The target was bacterial holo-[acyl-carrier-protein] synthase.

Target sequence: MITGIGVDIIQLRRIKNAIERWQERFISRVYTQGEINYCRRQKMEFIHFAARFAAKEATMKALGRRVGWENIEIINDERGKPSIKLSDGVRGVAMEQQAEKIFLSLSHDGAYAIAQVVTTK

Starting minibinder sequence: MSRAQELRELLLGAIEEARKHGDSLTLTLLIEVLAEVMSGKARQAVRMLEDIMELRVEGKTPPEELRELISRAIAVAEEVAEELEGQ

This is the structural model for those sequences.
Amino acid sequence: MITGIGVDIIQLRRIKNAIERWQERFISRVYTQGEINYCRRQKMEFIHFAARFAAKEATMKALGRRVGWENIEIINDERGKPSIKLSDGVRGVAMEQQAEKIFLSLSHDGAYAIAQVVTTK
Amino acid sequence: MSRAQELRELLLGAIEEARKHGDSLTLTLLIEVLAEVMSGKARQAVRMLEDIMELRVEGKTPPEELRELISRAIAVAEEVAEELEGQ
């Protein structure tokens, strides 16, 4: 049973400019070290940073609660498939929202990144 | 109300306006400005606020209310910075 839905769209150039102008102040605020390492290994790193920003926002919308950026981590399997990992501190919020399973889909087109999150029991 | 207290209240107002409009990127940047202000770095806060205002944070004009709060915060931050820099 679906218990939450969240979607977010972000302009790639907004994220690119934030990273270029604010550097570690922005990056450290939003992304985990694992995410930073993953994104910087990619050929078009700003697409991956933007997608993760959108994914974190979509997750908070699906949960109906705002939590810290670092508590929502996007991880990739060996084939590059993304999924959501919640920190232990957010687990209580997820249980209150009956979000036992969290599914993520990402897309981009060169100008925008979009993320959709669905939570289920 | 002191100028430093006024600055903090203006920044909190701007943060709330960014939240209301779903502008999570601007919200995140304003939180960093608030952190600099709380550390007593008013001159740096001026620079950061001008950066936010000048860039319009990519292809989107901020709502009038948000722009007004940021502009006022810049002016007050300049005054706080001058006070801290020793007249």
């Amino acid at each position: 049973m679906i218990t939450g839905i969240g979607v977010d769209i972000i302009q790639l150039r907004r994220i690119k400019n934030a990273i270029e102008r604010w550097q570690e102040r922005f990056i450290s605020r939003v992304y985990t070290q694992g995410e930073i390492n993953y994104c910087r290994r990619q050929k078009m790193e700003f697409i991956h940073f933007a997608a993760r920003f959108a994914a974190k926002e979509a997750t908070m919308k699906a949960l109906g609660r705002r939590v810290g950026w670092e508590n929502i981590e996007i991880i990739n399997d060996e084939r590059g498939k993304p999924s959501i990992k919640l920190s232990d501190g957010v687990r209580g919020v997820a249980m209150e929202q009956q979000a036992e399973k969290i599914f993520l889909s990402l897309s981009h087109d060169g100008a925008y990144a979009i993320a959709q999150v669905v939570t289920t029991k | 109300m002191s100028r430093a207290q006024e600055l903090r209240e203006l920044l909190l107002g701007a943060i709330e306006e960014a939240r209301k409009h779903g502008d999570s990127l601007t919200l995140t940047l304003l939180i960093e400005v608030l952190a600099e202000v709380m550390s007593g770095k008013a001159r740096q806060a001026v620079r950061m606020l001008e950066d936010i205002m000048e860039l319009r944070v990519e292809g989107k004009t901020p709502p009038e209310e948000l722009r007004e709060l940021i502009s006022r915060a810049i002016a007050v931050a300049e005054e706080v910075a001058e006070e801290l820099e020793g007249q």

All complexes were modelled, and all binding outcomes were predicted from them rather than measured.

## Mutant 1

The model suggested that changing binder leucines 25 and 55 to aspartate lowered affinity relative to the starting design, the first incumbent. Leu25 in helix 2 had rested against target Arg14, Phe26 and Phe53, whereas Leu55 in helix 3 only grazed target Arg21. The mutant could not be placed reliably, possibly because burying a carboxylate among aromatic rings is costly.

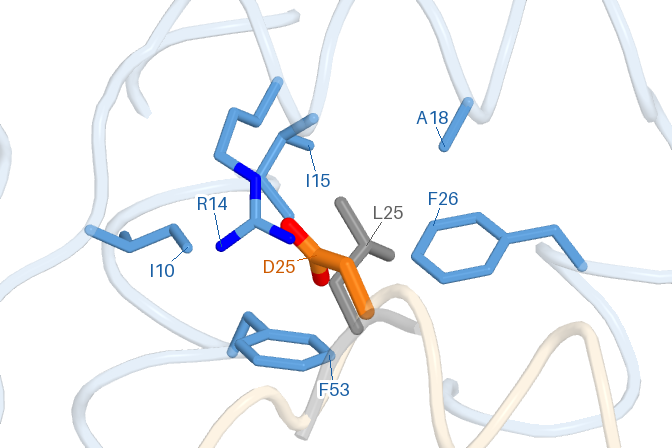
Leucine 25 to aspartate, overlaid on the earlier pose, with the old side chain gray, the new one orange and target residues including Phe26 and Phe53 blue. These views use one predicted model apiece and draw its polar contacts as dashes; the text follows the consensus of the predictions, so the two can differ.

## Mutant 2

Changing serine 24 to isoleucine and glutamate 58 to aspartate placed the binder below the incumbent in predicted binding. Ser24 in helix 2 had hydrogen-bonded to target Glu57, and Glu58 in helix 3 to target Asn17. No dependable binding mode emerged, and neither substitution could be singled out.

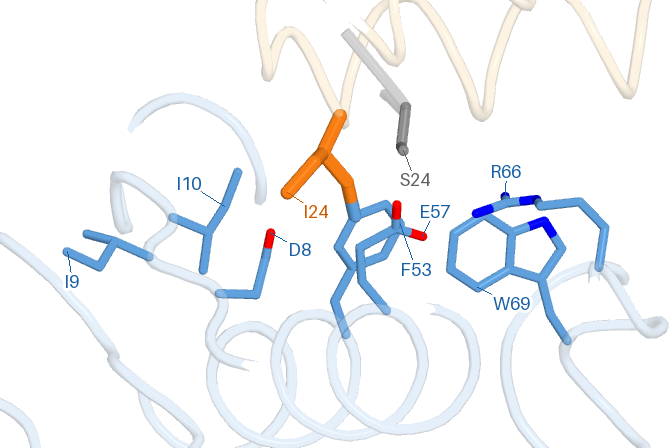
Serine 24 to isoleucine, near target Phe53, Glu57 and Trp69.

## Mutant 3

With isoleucine 31 changed to glutamine, the binder was predicted to bind better. At this helix 2 position, packing against target Arg29 gave way to a hydrogen bond, suggesting that an amide suited the charged guanidinium group better than a hydrocarbon did. The substitution was carried forward.

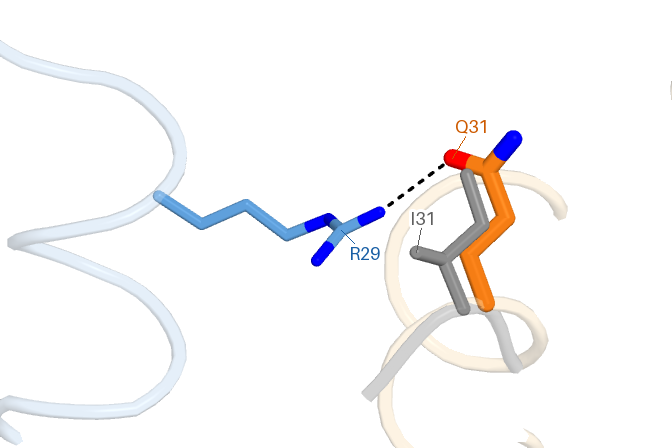
Isoleucine 31 to glutamine, beside target Arg29.

## Mutant 4

When leucine 29 to tyrosine was introduced into the incumbent, predicted binding declined sharply. Leu29 in helix 2 had lain against target Trp22 and Phe26. The mutant had no reliable placement, perhaps because this nonpolar site could not accommodate a larger, hydroxyl-bearing ring.

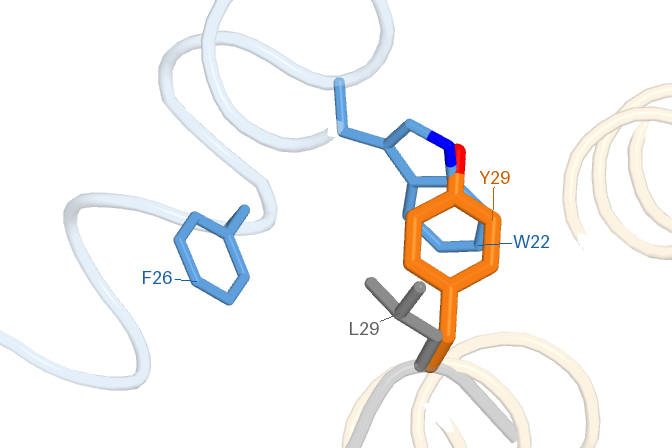
Leucine 29 to tyrosine, overlaid on the earlier pose, with target Trp22 and Phe26.

## Mutant 5

Modelling suggested that leucine 27 to glutamate together with leucine 55 to phenylalanine raised affinity. Binder position 27 in helix 2 made no persistent target contact in either form. Phe55 kept the leucine's contact with target Asn17 and also reached Arg21 and Trp22, so its broad ring plausibly contributed, although it was not tested alone. Elsewhere, binder Leu25 gained contact with target Ile10, while binder Gln31 lost its hydrogen bond. Both substitutions were retained.

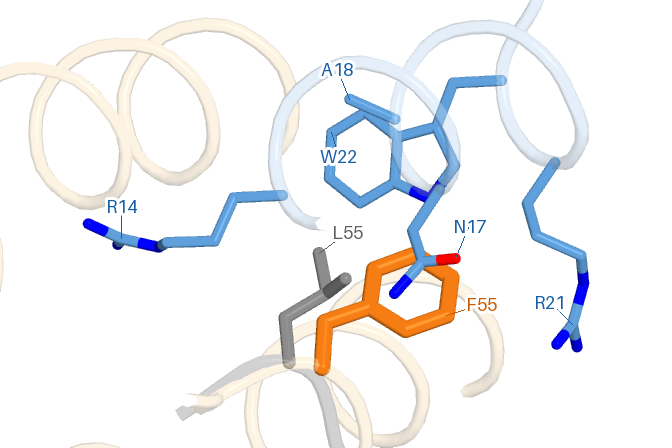
Leucine 55 to phenylalanine, with target Asn17, Arg21 and Trp22.

## Mutant 6

The calculations placed serine 24 to alanine level with the incumbent. Binder Ser24 had touched target Trp69, whereas alanine lay against target Phe53 and Glu57. The hydroxyl appeared dispensable, but serine was kept.

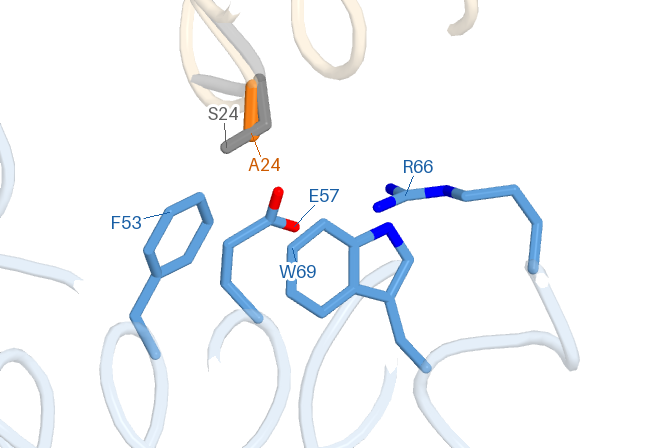
Serine 24 to alanine, with target Phe53, Glu57 and Trp69.

## Mutant 7

The aspartate 23 to glutamate mutant was predicted to bind worse. Asp23, in the binder loop preceding helix 2, had formed a salt bridge with target Arg14, which glutamate scarcely contacted. Because the charge was unchanged, the pairing probably depended on side-chain length.

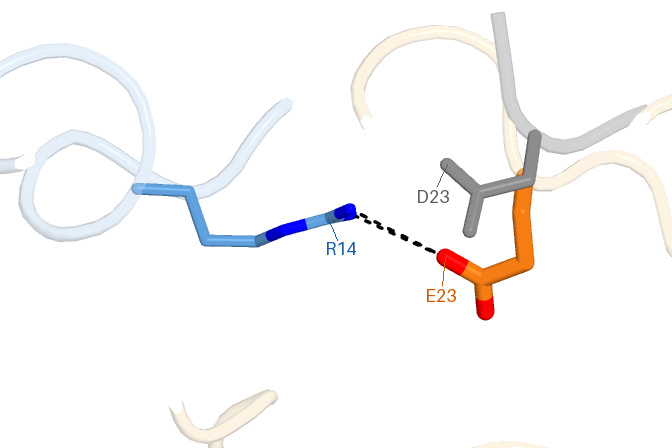
Aspartate 23 to glutamate, beside target Arg14.

## Mutant 8

On introduction of leucine 25 to isoleucine, computed binding fell steeply. Isoleucine preserved contacts with target Ile10, Arg14, Ile15 and Phe53 but lost Phe26. Binder Thr28 now touched that ring and gave up its hydrogen bond to target Trp69. Branching closer to the backbone apparently spoiled the fit despite similar hydrophobicity.

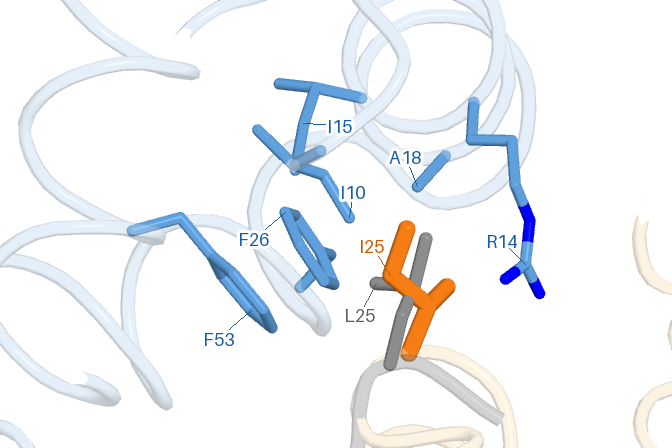
Leucine 25 to isoleucine, among target Ile10, Ile15, Phe26 and Phe53.

## Mutant 9

The model indicated that leucine 29 to methionine with isoleucine 52 to arginine left affinity far lower. Both original binder residues, in helices 2 and 3 respectively, had contacted target Trp22. No trustworthy complex was obtained; added flexibility, a charge in this nonpolar cluster, or both may have been responsible.

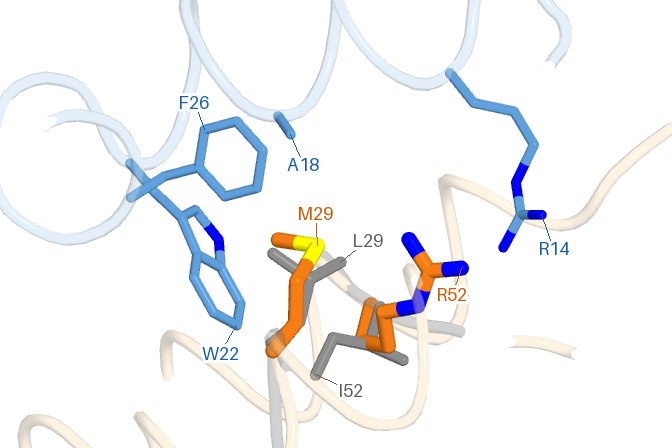
Leucine 29 to methionine and isoleucine 52 to arginine, near target Trp22 and Phe26.

## Mutant 10

Leucine 25 to valine ranked far below the incumbent in predicted binding. The shorter side chain reached neither Ile15 nor Phe26 of the target, and hydrogen bonds from binder Thr28 and Asp51 to target Trp69 and Trp22, respectively, disappeared. As with isoleucine, a beta-branched residue seemed unable to fill the site.

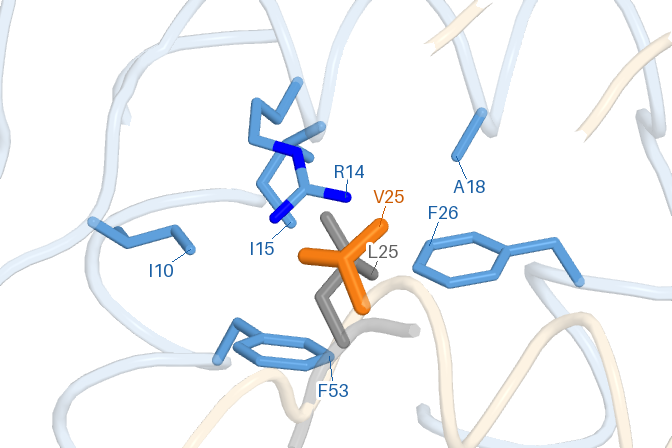
Leucine 25 to valine, among target Ile15, Phe26 and Phe53.

## Mutant 11

For leucine 25 to isoleucine combined with glutamate 32 to methionine, modelled binding was much worse. Binder Ile25 again missed target Phe26. Met32, further along helix 2, touched that ring but could not keep the glutamate's salt bridge to target Arg29. Since Ile25 alone had been very unfavorable, the effect of methionine remained unclear.

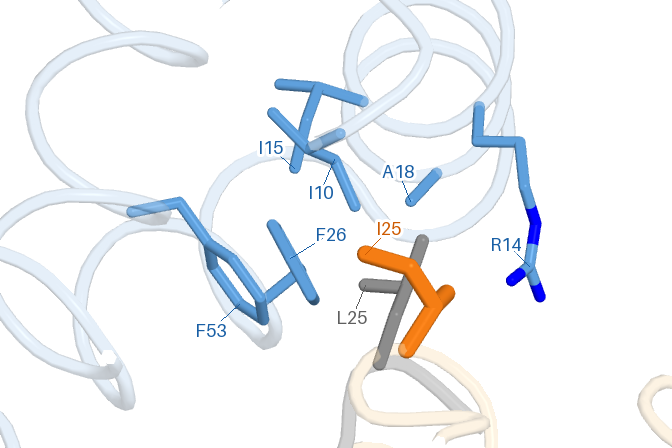
Leucine 25 to isoleucine, with target Arg14, Phe26 and Phe53.

## Mutant 12

When aspartate 23 to leucine and glutamate 54 to aspartate were introduced, predicted binding declined. Binder position 23 lost its salt bridge to target Arg14, and position 54 in helix 3 lost a marginal contact with target Arg21. Binder Leu25 also slipped away from target Ile10 and Ile15. The salt-bridge loss echoed mutant 7, although the two substitutions were not separated.

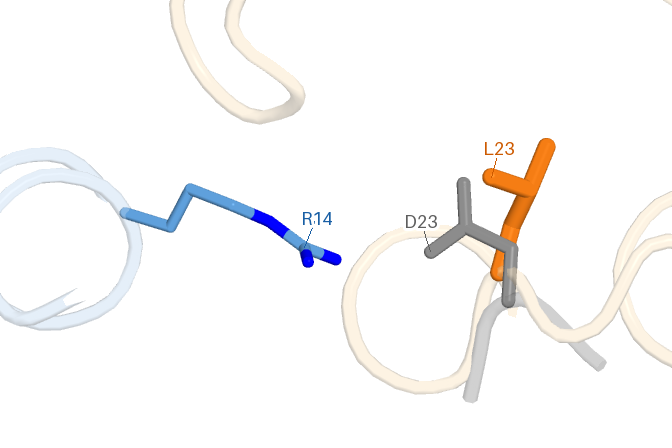
Aspartate 23 to leucine, beside target Arg14.

## Mutant 13

The model suggested that glycine 40 to proline with glutamate 58 to glutamine greatly reduced affinity. Binder Gly40 lay in a loop without lasting target contact, and Glu58 only brushed target Gln11, so the contacts did not explain the result. The mutant lacked a credible bound position, conceivably because proline strained the loop.

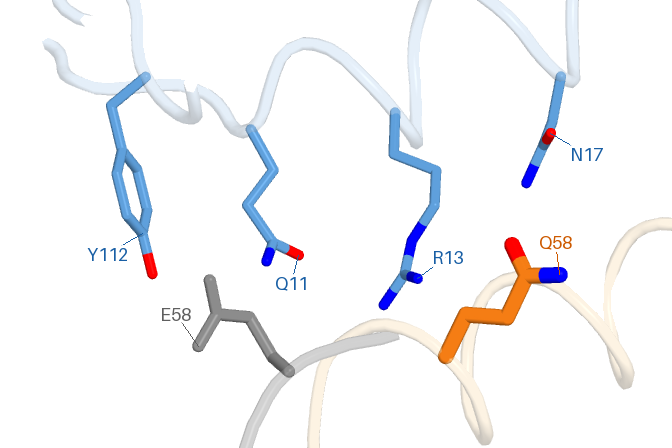
Glutamate 58 to glutamine, overlaid on the earlier pose, near target Gln11, Arg13 and Asn17.

## Mutant 14

The calculations put glutamate 32 to valine with arginine 67 to glutamate above the incumbent. Binder Val32 gave up the salt bridge to target Arg29 but still lay against target Trp22, Arg25 and Arg29. Binder position 67 in helix 4 had no stable target contact before or after. Valine may have suited the indole and the arginines' aliphatic stems, or Glu67 may have complemented this basic surface at long range. Both substitutions were carried forward.

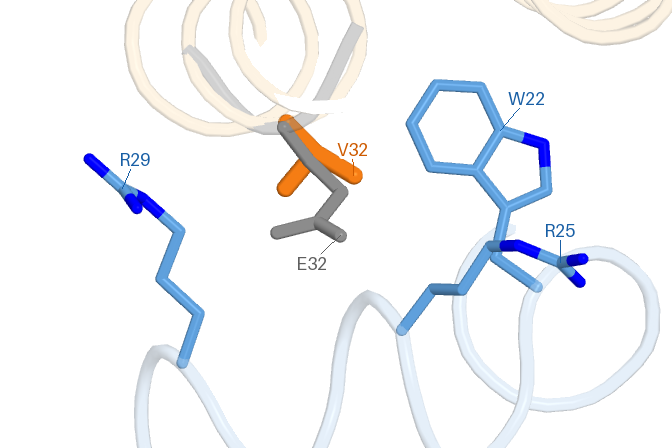
Glutamate 32 to valine, with target Trp22, Arg25 and Arg29.

## Mutant 15

The mutant carrying aspartate 51 to arginine and phenylalanine 55 to leucine was predicted to bind far worse. Asp51 in binder helix 3 had formed a salt bridge with target Arg21 and a hydrogen bond with target Trp22; arginine lost both and brought like charges together. Leu55 retained only target Asn17, losing Ala18 and Arg21. Repulsion and reduced packing could each have contributed.

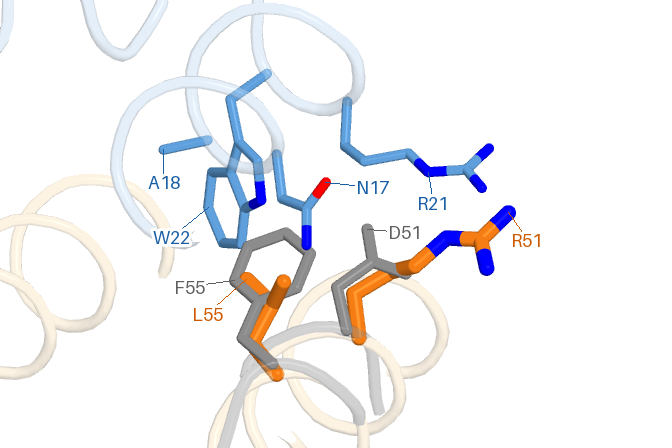
Aspartate 51 to arginine and phenylalanine 55 to leucine, with target Asn17, Arg21 and Trp22.

## Mutant 16

When leucine 29 to isoleucine and phenylalanine 55 to arginine were introduced, expected binding dropped markedly. Binder Ile29 held target Trp22 but lost Phe26, while Arg55 made no sustained contact. Binder Val32 and Val33 also disengaged from target Trp22, suggesting a wider loosening of the nonpolar cluster.

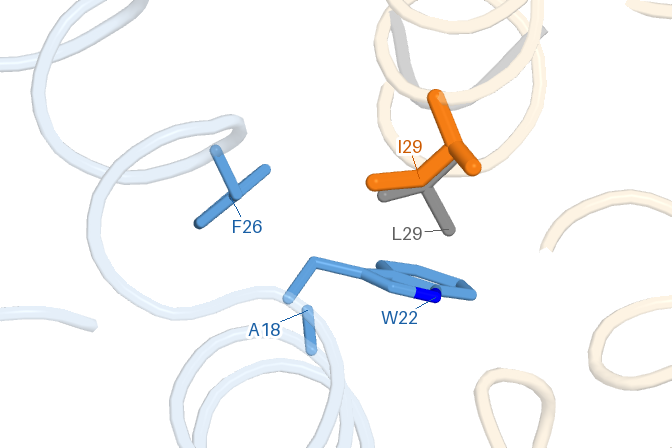
Leucine 29 to isoleucine, with target Ala18, Trp22 and Phe26.

## Mutant 17

Modelling indicated that serine 24 to isoleucine with leucine 29 to phenylalanine lowered affinity. Binder Ile24 lay against target Phe53 and Glu57 without the serine's hydrogen bond, and Phe29 added target Ala18 to the leucine's contacts. However, binder Thr28 lost its bond to target Trp69, and binder Val33 left target Trp22. The extra bulk may have displaced helix 2.

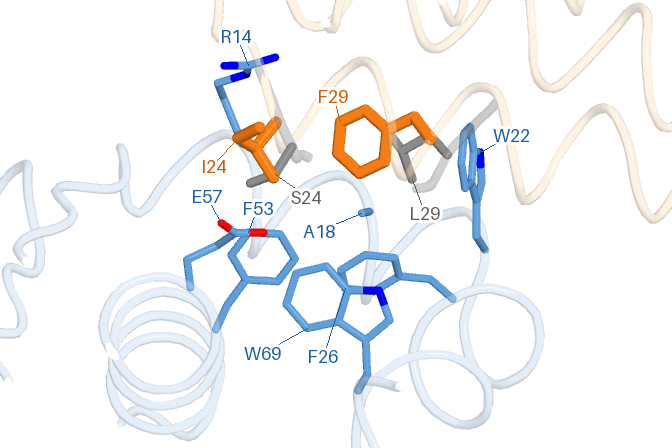
Serine 24 to isoleucine and leucine 29 to phenylalanine, near target Trp22, Phe26, Phe53 and Glu57.

## Mutant 18

Serine 24 to alanine, retested in the updated incumbent, ranked about level with it in predicted binding. A hydrogen bond to target Glu57 and contact with target Trp69 were exchanged for packing against target Phe53 and Glu57, apparently an even trade. Serine was again kept.

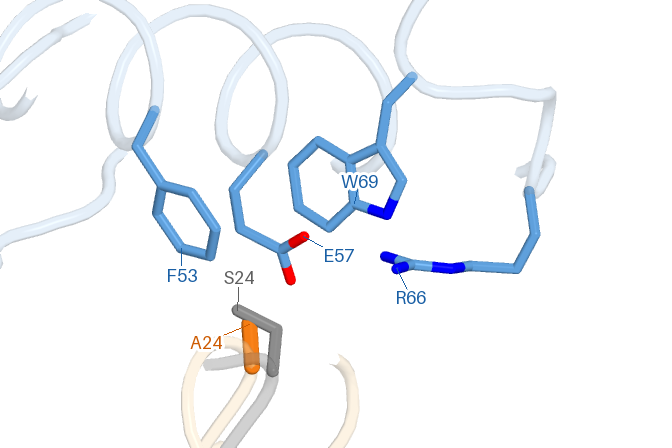
Serine 24 to alanine, near target Phe53, Glu57 and Trp69.

## Mutant 19

For leucine 25 to aspartate with valine 32 to glutamine, computed binding was far worse. Both substitutions made helix 2 more polar where it had faced aromatic target residues, Phe26 and Phe53 for the first and Trp22 for the second. As in mutant 1, which shared Asp25, no reliable complex emerged.

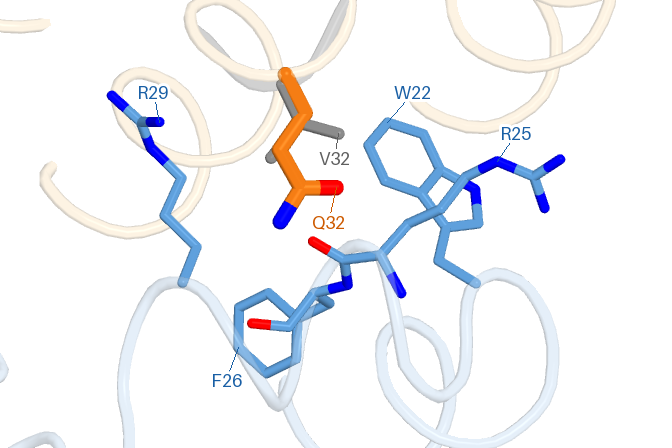
Valine 32 to glutamine, overlaid on the earlier pose, with target Trp22, Arg25 and Arg29.

## Final design and target preferences

Mutant 14 was the best design overall, with predicted binding far above that of the start. It carried leucine 27 to glutamate, isoleucine 31 to glutamine, glutamate 32 to valine, leucine 55 to phenylalanine and arginine 67 to glutamate. Its interface was modelled with confidence and included the hydrogen bond from binder Gln31 to target Arg29.

Final sequence: MSRAQELRELLLGAIEEARKHGDSLTETLLQVVLAEVMSGKARQAVRMLEDIMEFRVEGKTPPEELEELISRAIAVAEEVAEELEGQ

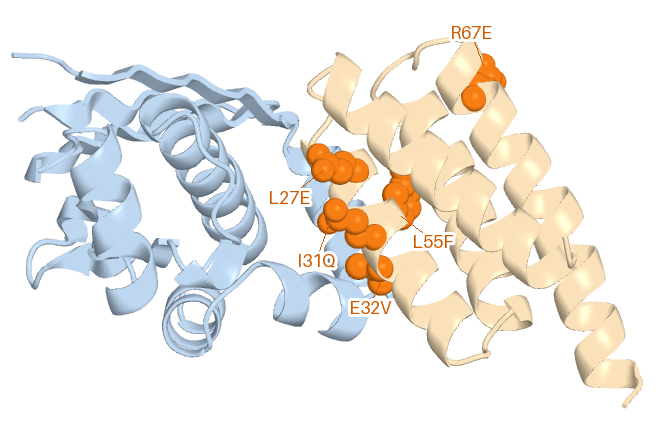
The final complex, with the target pale blue, the binder pale orange and side chains differing from the start as orange spheres.

The predictions favored a closely fitted nonpolar center: binder Leu25 against target Ile10, Ile15, Phe26 and Phe53, and binder Leu29 against target Trp22 and Phe26. Binder Val32, Val33, Met48 and Ile52 surrounded that tryptophan, while the aromatic Phe55 covered target Asn17, Ala18 and Arg21. Support for Val32 and Phe55 came only from paired substitutions.

Around this center, the favored design met the target's arginines with acidic or polar groups, notably binder Asp23 for target Arg14, Asp51 for target Arg21 and Gln31 for target Arg29. Binder position 24 was best kept small, as serine or alanine. The predictions argued against replacing either central leucine, even conservatively, and against lengthening Asp23. On the less direct evidence of paired substitutions, they also disfavored arginine at binder positions 51, 52 and 55.